Biochemist: The target is the HTH-type transcriptional activator AllS: MFDPETLRTFIAVAETGSFSKAAERLCKTTATISYRIKLLEENTGVALFFRTTRSVTLTAAGEHLLSQARDWLSWLESMPSELQQVNDGVERQVNIVINNLLYNPQAVAQLLAWLNERYPFTQFHISRQIYMGVWDSLLYEGFSLAIGVTGTEALANTFSLDPLGSVQWRFVMAADHPLANVEEPLTEAQLRRFPAVNIEDSARTLTKRVAWRLPGQKEIIVPDMETKIAAHLAGVGIGFLPKSLCQSMIDNQQLVSRVIPTMRPPSPLSLAWRKFGSGKAVEDIVTLFTQRRPEISGFLEIFGNPRS

The starting minibinder is: SEEEEIRRIARDLLKMIETGYTMQSDFDLTPENISEIIQYSIKEFLKEFNLTKEEFLEILKEIKEEQ

In silico complex, binder last:
Amino acid sequence: MFDPETLRTFIAVAETGSFSKAAERLCKTTATISYRIKLLEENTGVALFFRTTRSVTLTAAGEHLLSQARDWLSWLESMPSELQQVNDGVERQVNIVINNLLYNPQAVAQLLAWLNERYPFTQFHISRQIYMGVWDSLLYEGFSLAIGVTGTEALANTFSLDPLGSVQWRFVMAADHPLANVEEPLTEAQLRRFPAVNIEDSARTLTKRVAWRLPGQKEIIVPDMETKIAAHLAGVGIGFLPKSLCQSMIDNQQLVSRVIPTMRPPSPLSLAWRKFGSGKAVEDIVTLFTQRRPEISGFLEIFGNPRS
Amino acid sequence: SEEEEIRRIARDLLKMIETGYTMQSDFDLTPENISEIIQYSIKEFLKEFNLTKEEFLEILKEIKEEQ
Repeated sequence: MFDPETLRTFIAVAETGSFSKAAERLCKTTATISYRIKLLEENTGVALFFRTTRSVTLTAAGEHLLSQARDWLSWLESMPSELQQVNDGVERQVNIVINNLLYNPQAVAQLLAWLNERYPFTQFHISRQIYMGVWDSLLYEGFSLAIGVTGTEALANTFSLDPLGSVQWRFVMAADHPLANVEEPLTEAQLRRFPAVNIEDSARTLTKRVAWRLPGQKEIIVPDMETKIAAHLAGVGIGFLPKSLCQSMIDNQQLVSRVIPTMRPPSPLSLAWRKFGSGKAVEDIVTLFTQRRPEISGFLEIFGNPRS
Repeated sequence: SEEEEIRRIARDLLKMIETGYTMQSDFDLTPENISEIIQYSIKEFLKEFNLTKEEFLEILKEIKEEQ
């Protein structure tokens, strides 16, 4: 009833408004096209076209069928390729979580373009998380891969890690901040008088990471790195930024970098994936990262220097 | 007031002391680094407000009893 040849015939008549034009388009006789449509209308028990002396137009049933038939034909024609990919161990869905520090929209788009070309039947889901929220996604949300887990050791034996690099930190304030020219060393009493601007850890199950904040210091929580940077530029508060995200602003005298008693050491980030049960798409992503391929280089810009 | 400021800072220091061994701070800090940070913050607090160690411990005891 709804075989591909019949669906193609129906769509061609609907789009051209003419049995003879549909026949020409499909390289068939008008009699063949007319017969197939007549059979379809008989088998469904409804008229799909109104026929006038000037044109062929869709009935309401015909309009409904047209909207469905395009999707059905597309799905039918793609099924052999989809079955081959499933047989070859390609995942049907891959959930990727990305550390906010590594999140680069252009890098995400470049990776997705590469993946979609090779894995057209895999659904990709991208999530952006903060600190332990990245581990939370792997451990409790069923995510397949994480770009930028915190630390150098897996929280569970079921995950493999590949080091990506370490984030270098700068303690910053606006260039016109009251502390900008105060003689070092800066004291906790001096620093505490101004708000710390932080991004809250997004973990829902794991314990959230504690950001830099002195005892008794006001904390201002913002949702993302872009807002945190803007807040520091506007003189709203003080805190740590990744060197790679703020160095140009320091060089241009929009921010100043200062030394404080408790400087933040470099923060290592790793790629993480399941040791067992990963499919071909995850394996290919891991290979892109372990080989430092150009397709993923944008994720690594946070570390400041390309590998040499 | 100064007393309110002292108690606000002391509450945060007590929390840091009580959670220091189990605190899930930045993974790039060792337990030794965490201990040094806490000890430094206590030292600077005592210096800032001219408190003795004994006075500090009494403030912490009072805060803990309020909880």

Structural biologist: All the structures and binding effects we discuss are computed, not measured.

Biochemist: How does R8K in the binder affect the thermodynamic favourability of binding?

Structural biologist: It is predicted to go down, so R8 stays. On the binder's first helix, this arginine lies against target G216 and hydrogen-bonds to its backbone. The lysine mutant cannot be placed reliably on the target, which suggests that positive charge alone does not reproduce the interaction.

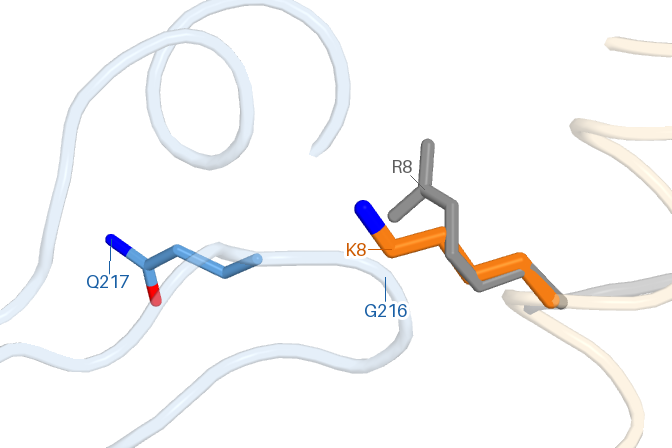
Binder mutation R8K beside target G216 and Q217, with the old side chain gray, the new one orange and target residues blue. Each close-up shows one of several predicted models, with close polar atoms joined by dashes; a bond that most other predictions lack is treated as absent in the text.

Biochemist: Is the effect of Y40F on affinity positive, negative, or null?

Structural biologist: Strongly negative, by prediction. Y40, on the binder's second helix, rests against target E188 and P261. Phenylalanine removes only the hydroxyl, yet no dependable binding mode emerges. That polar tip may suit the neighbouring glutamate, although the contacts alone don't explain so large a loss.

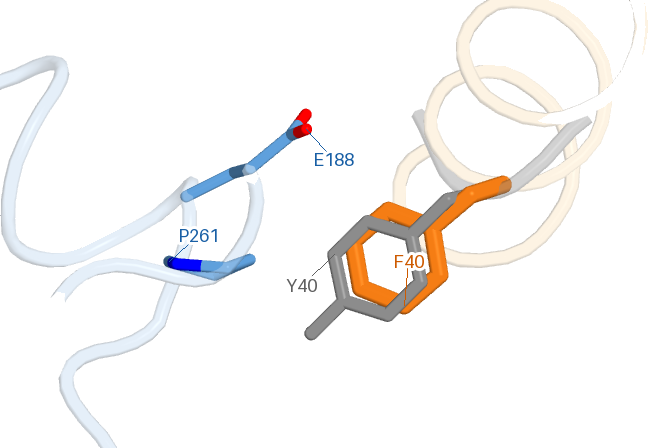
Y40F with target E188 and P261.

Biochemist: Does the I9V mutant bind more tightly than the parent, our best design so far?

Structural biologist: No; predicted binding is weaker. I9, on the first helix, nestles against target R192 and P215. Valine is one carbon smaller and may fill that space less well, but the mutant's placement is too uncertain to tell.

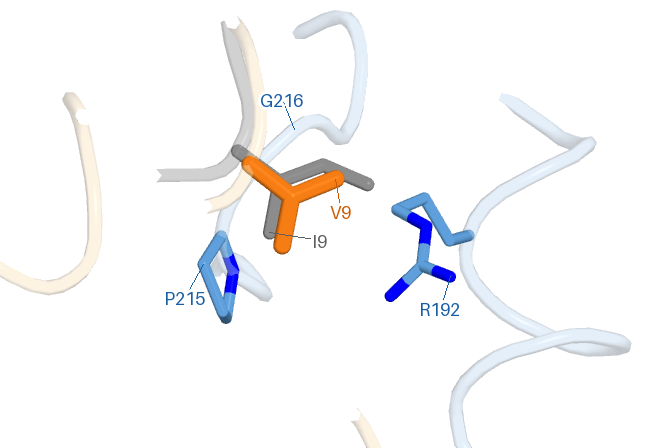
I9V near target R192, P215 and G216.

Biochemist: What does T22V do to the favourability of binding?

Structural biologist: It goes up greatly in the prediction, and this mutant becomes the parent. T22, in the binder's loop, has no lasting target contact, and valine only grazes target V210. Nearby, however, binder M23 now meets target W212, and binder Q24 forms a backbone-to-backbone hydrogen bond with target V210. Swapping a hydroxyl for a methyl may favor a loop shape that fits this surface.

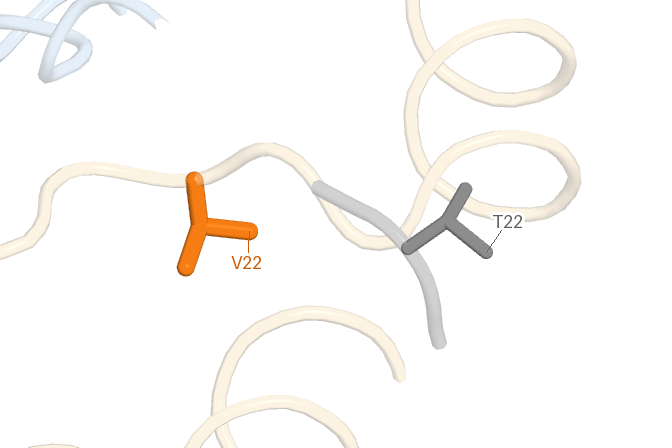
T22V, with the old binder laid onto the new pose.

Biochemist: Is Y21F/I37F/E48W positive, negative, or null for affinity?

Structural biologist: The computed effect is very negative. In the parent, loop residue Y21 touches target T207 and V210. On the second helix, I37 meets target T262, while E48 contacts target A189 and forms a salt bridge with target R192. The mutant has no trustworthy pose. Tryptophan cannot supply that salt bridge, but any of the three mutations could be responsible.

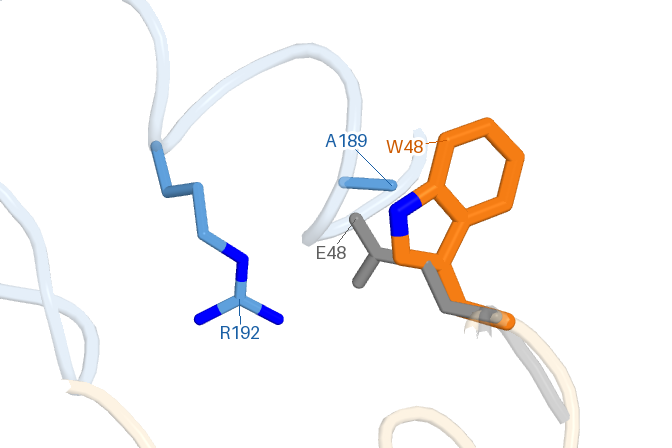
E48W by target A189 and R192, with the mutant laid onto the parent's pose.

Biochemist: Does the F27E mutant hold the target more tightly than the parent?

Structural biologist: No; modelled binding is weaker. Loop residue F27 lies against target M132, T150, L155 and R209. Glutamate instead pairs with the charge of target R209 and touches P265, while binder D26 loses its hydrogen bond to target S267. The new salt bridge apparently doesn't repay the lost packing and hydrogen bond.

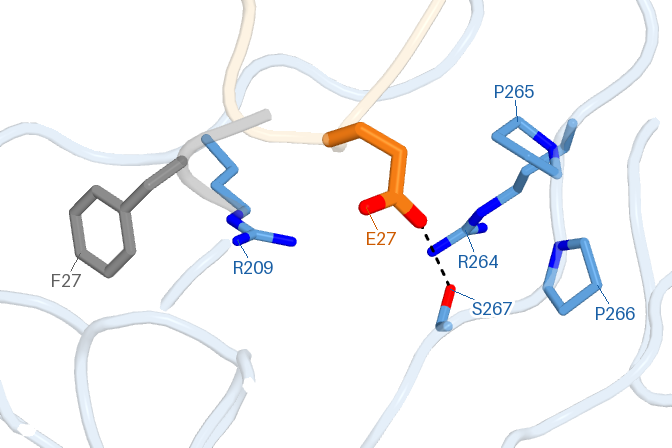
F27E near target R209, P265 and S267, with the old binder laid onto the new pose.

Biochemist: How is the favourability of binding affected by D12S/M16E?

Structural biologist: It is predicted to fall sharply. Both original first-helix residues touch target P215, and binder D12 also makes a salt bridge with target R213 and a hydrogen bond to the G216 backbone. The mutant docks differently: both new side chains hydrogen-bond to target N157, and E16 lies against target L155 and A156. Together, the mutations probably remove the helix's anchor.

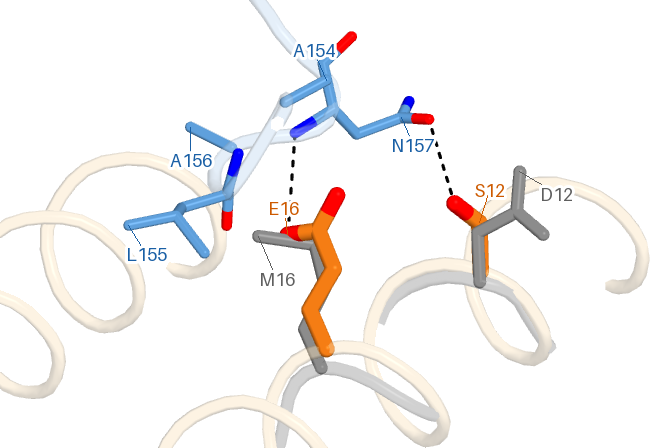
D12S/M16E near target L155, A156 and N157, with the old binder laid onto the new pose.

Biochemist: Is the effect of L13F positive, negative, or null?

Structural biologist: Negative for predicted affinity. Either side chain reaches target P215 from the first helix, but with phenylalanine the binder shifts, and its F27 loses contact with target M132. The bulkier ring may fit only at a cost elsewhere.

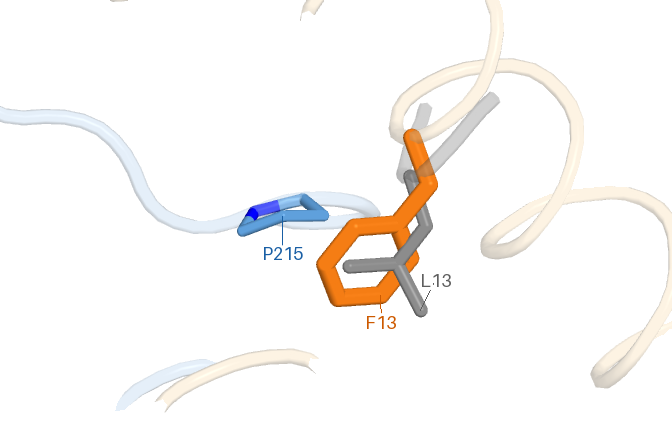
L13F beside target P215.

Biochemist: Does I9Y/F27D/Y40K bind more tightly than the parent?

Structural biologist: No; it is expected to bind far more weakly. Y9 still meets target R192 and P215, but D27 keeps only target T150, and K40 lets go of target E188 and P261. The binder shifts, losing the contacts from its M16, M23 and Q24 to target P215, W212 and V210, respectively. Its M23 moves to target R213, and its E44 approaches the like-charged target E188. No single mutation can be blamed.

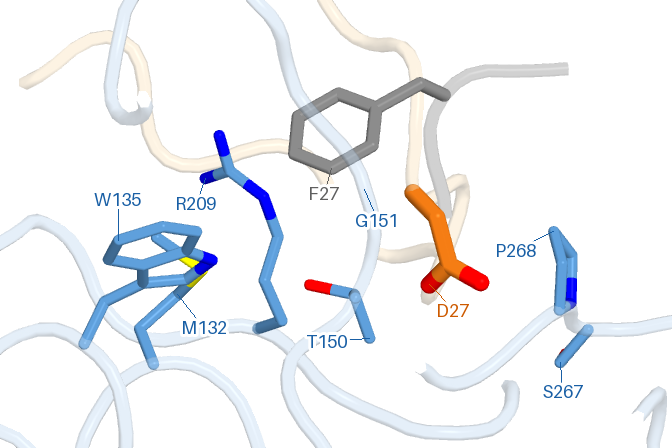
F27D among target M132, T150, R209 and P268.

Biochemist: What happens to the favourability of binding with D26Q/Y40L/E48W?

Structural biologist: It drops steeply in the calculation. In the parent, loop residue D26 hydrogen-bonds to target S267 and, through its own backbone, to target R209. The mutant's position is unresolved, so its contacts are unknown. Losing the binder's Y40 ring beside target E188 and P261, or its E48 charge beside target R192, could also contribute.

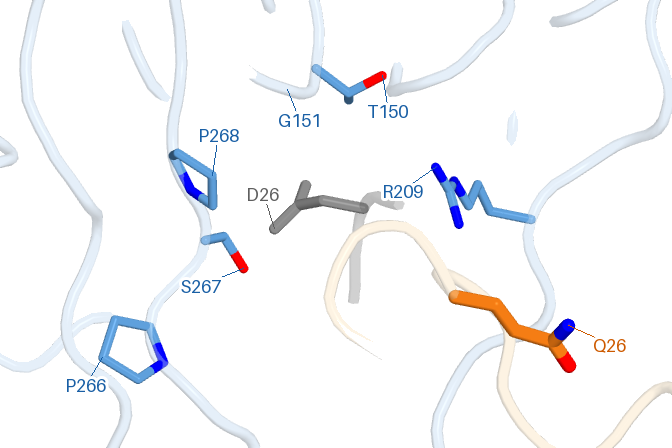
D26Q near target R209 and S267, with the mutant laid onto the parent's pose.

Biochemist: Is the effect of Y21L/S41H on affinity positive, negative, or null?

Structural biologist: Positive, as modelled, so both mutations join T22V in the parent. On the second helix, H41 keeps serine's hydrogen bond to target E188 and also reaches target P215. L21 only brushes the target's T207 to V210 stretch, where tyrosine sits closer. Binder F27 trades target M132 for P268, binder D28 gains target T152 and a salt bridge with R209, and binder I37 leaves target T262. Either histidine's reach or the rearranged loop could explain the gain.

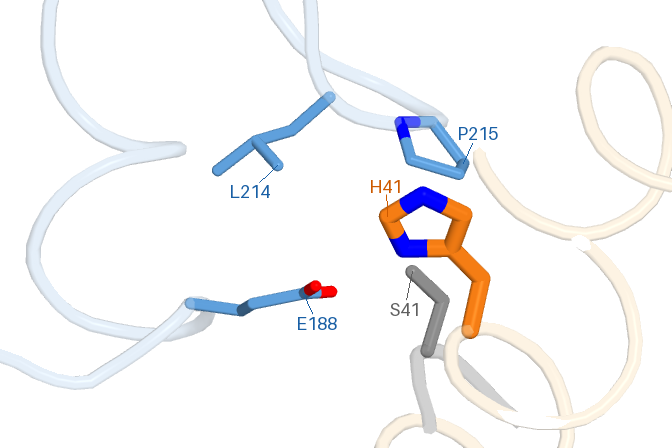
S41H with target E188, L214 and P215.

Biochemist: Does D12N/Y40H bind more tightly than this parent?

Structural biologist: No; computed binding is much weaker. N12 retains target P215 and G216 but, being neutral, loses the salt bridge with target R213. H40 hydrogen-bonds to target E188, whereas this parent's tyrosine leans on target T262. The binder's loop also loses contacts with target R264, P268 and T152. The missing charge and the missing tyrosine are both plausible causes.

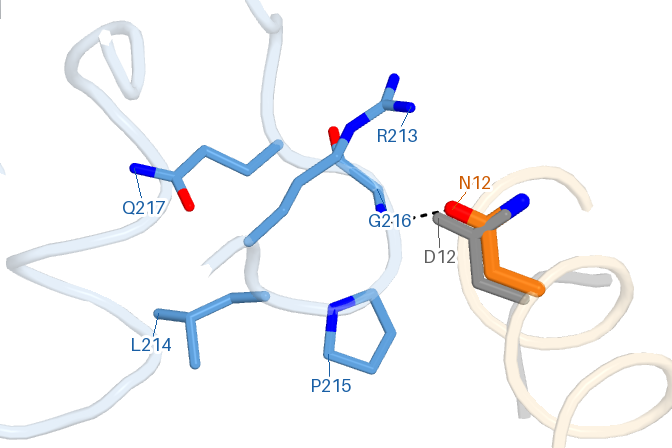
D12N beside target R213, P215 and G216.

Biochemist: How does R8S/S25H/F27R affect the favourability of binding?

Structural biologist: It is essentially unaffected in the prediction, so the parent stays. S8 scarcely reaches target G216, which arginine lies against. In the loop, H25 keeps serine's target partners Y131 and R264 and adds V210, A211 and W212. R27 retains target P265, loses P268, and hydrogen-bonds through its backbone to target R209. Gains and losses may cancel.

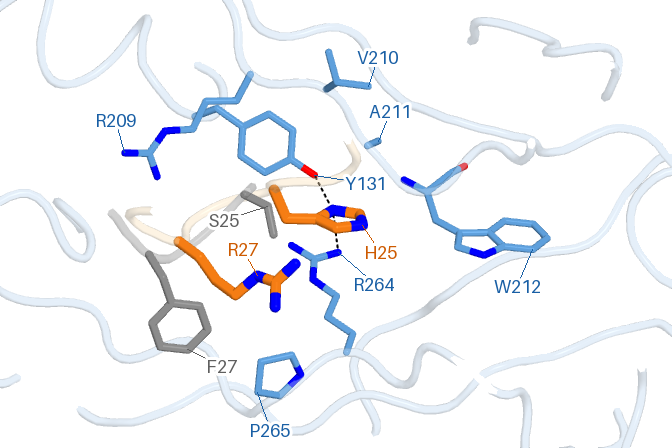
S25H/F27R among target Y131, R209, W212, R264 and P265.

Biochemist: Is M23D/D28E/N33Q positive, negative, or null for affinity?

Structural biologist: The predicted effect is positive, making this the parent. Like methionine, D23 lies against target A211 and W212, but it turns simple contact with target R264 into a salt bridge. E28 keeps the bridge to target R209, moves from target T152 to G151, and escapes aspartate's closeness to the acidic target E153. On the second helix, neither N33 nor Q33 engages the target consistently. Better charge matching is a likely explanation, though no mutation is isolated.

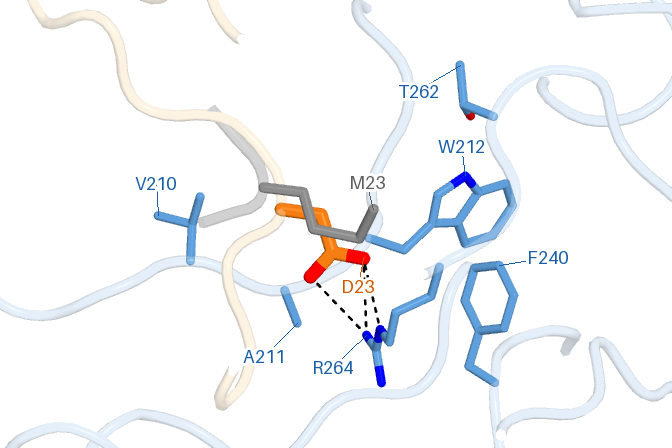
M23D near target A211, W212 and R264.

Biochemist: Does L21H/S25P/E48D bind more tightly than the parent?

Structural biologist: No, modelled binding is essentially unchanged, and the parent is kept. H21 touches target V210 as leucine does. P25 loses serine's hydrogen bond to target Y131 but lies against Y131, A211 and R264. D48 gives up target A189 while preserving the R192 salt bridge, and binder D23 gains a hydrogen bond to the target's W212 backbone. These exchanges seem to balance.

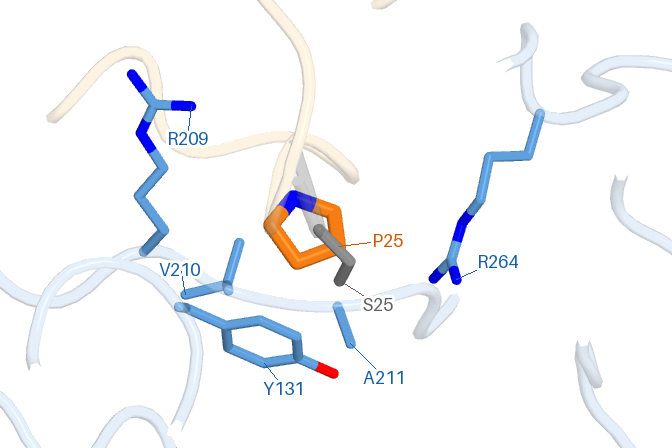
S25P beside target Y131, A211 and R264.

Biochemist: Which design is best overall?

Structural biologist: The one carrying Y21L/T22V/M23D/D28E/N33Q/S41H, which has a confidently modelled interface and is predicted to bind far better than the starting design: SEEEEIRRIARDLLKMIETGLVDQSDFELTPEQISEIIQYHIKEFLKEFNLTKEEFLEILKEIKEEQ

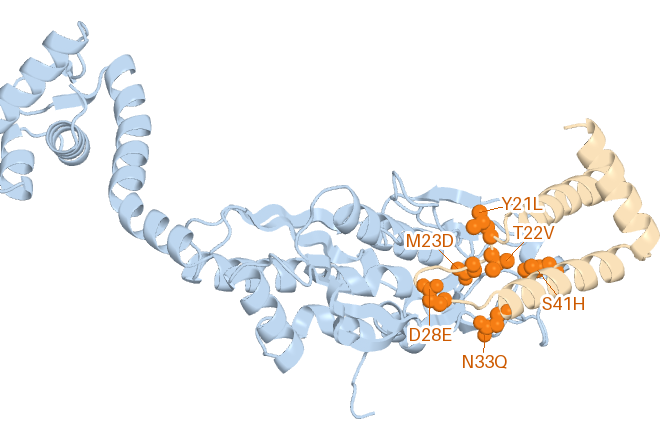
The whole final complex, with the target pale blue, the binder pale orange and side chains that differ from the start as orange spheres.

Biochemist: So what does this target want from a binder?

Structural biologist: On the binder's first helix, the predictions favor hydrophobic I9, L13 and M16 around target P215, an acidic D12 facing target R213, and arginine over lysine at position 8. On the second, they favor tyrosine at 40 and a hydrogen-bonding residue such as histidine at 41, both beside target E188, with an acid at 48 for target R192.

In the binder's loop, valine at 22 gives the clearest predicted gain, apparently by helping the backbone at 24 pair with target V210. Acids at 23 and 28 suit target R264 and R209, while binder D26 supplies hydrogen bonds and F27 packing. Binder positions 21 and 25 appear more tolerant, at least in combination.

The predictions argue against shrinking the binder's I9, enlarging its L13, putting an acid at 27 or replacing Y40, even with phenylalanine. Removing the charge at 12 or 48 also looks risky, though that evidence comes only from combined mutations.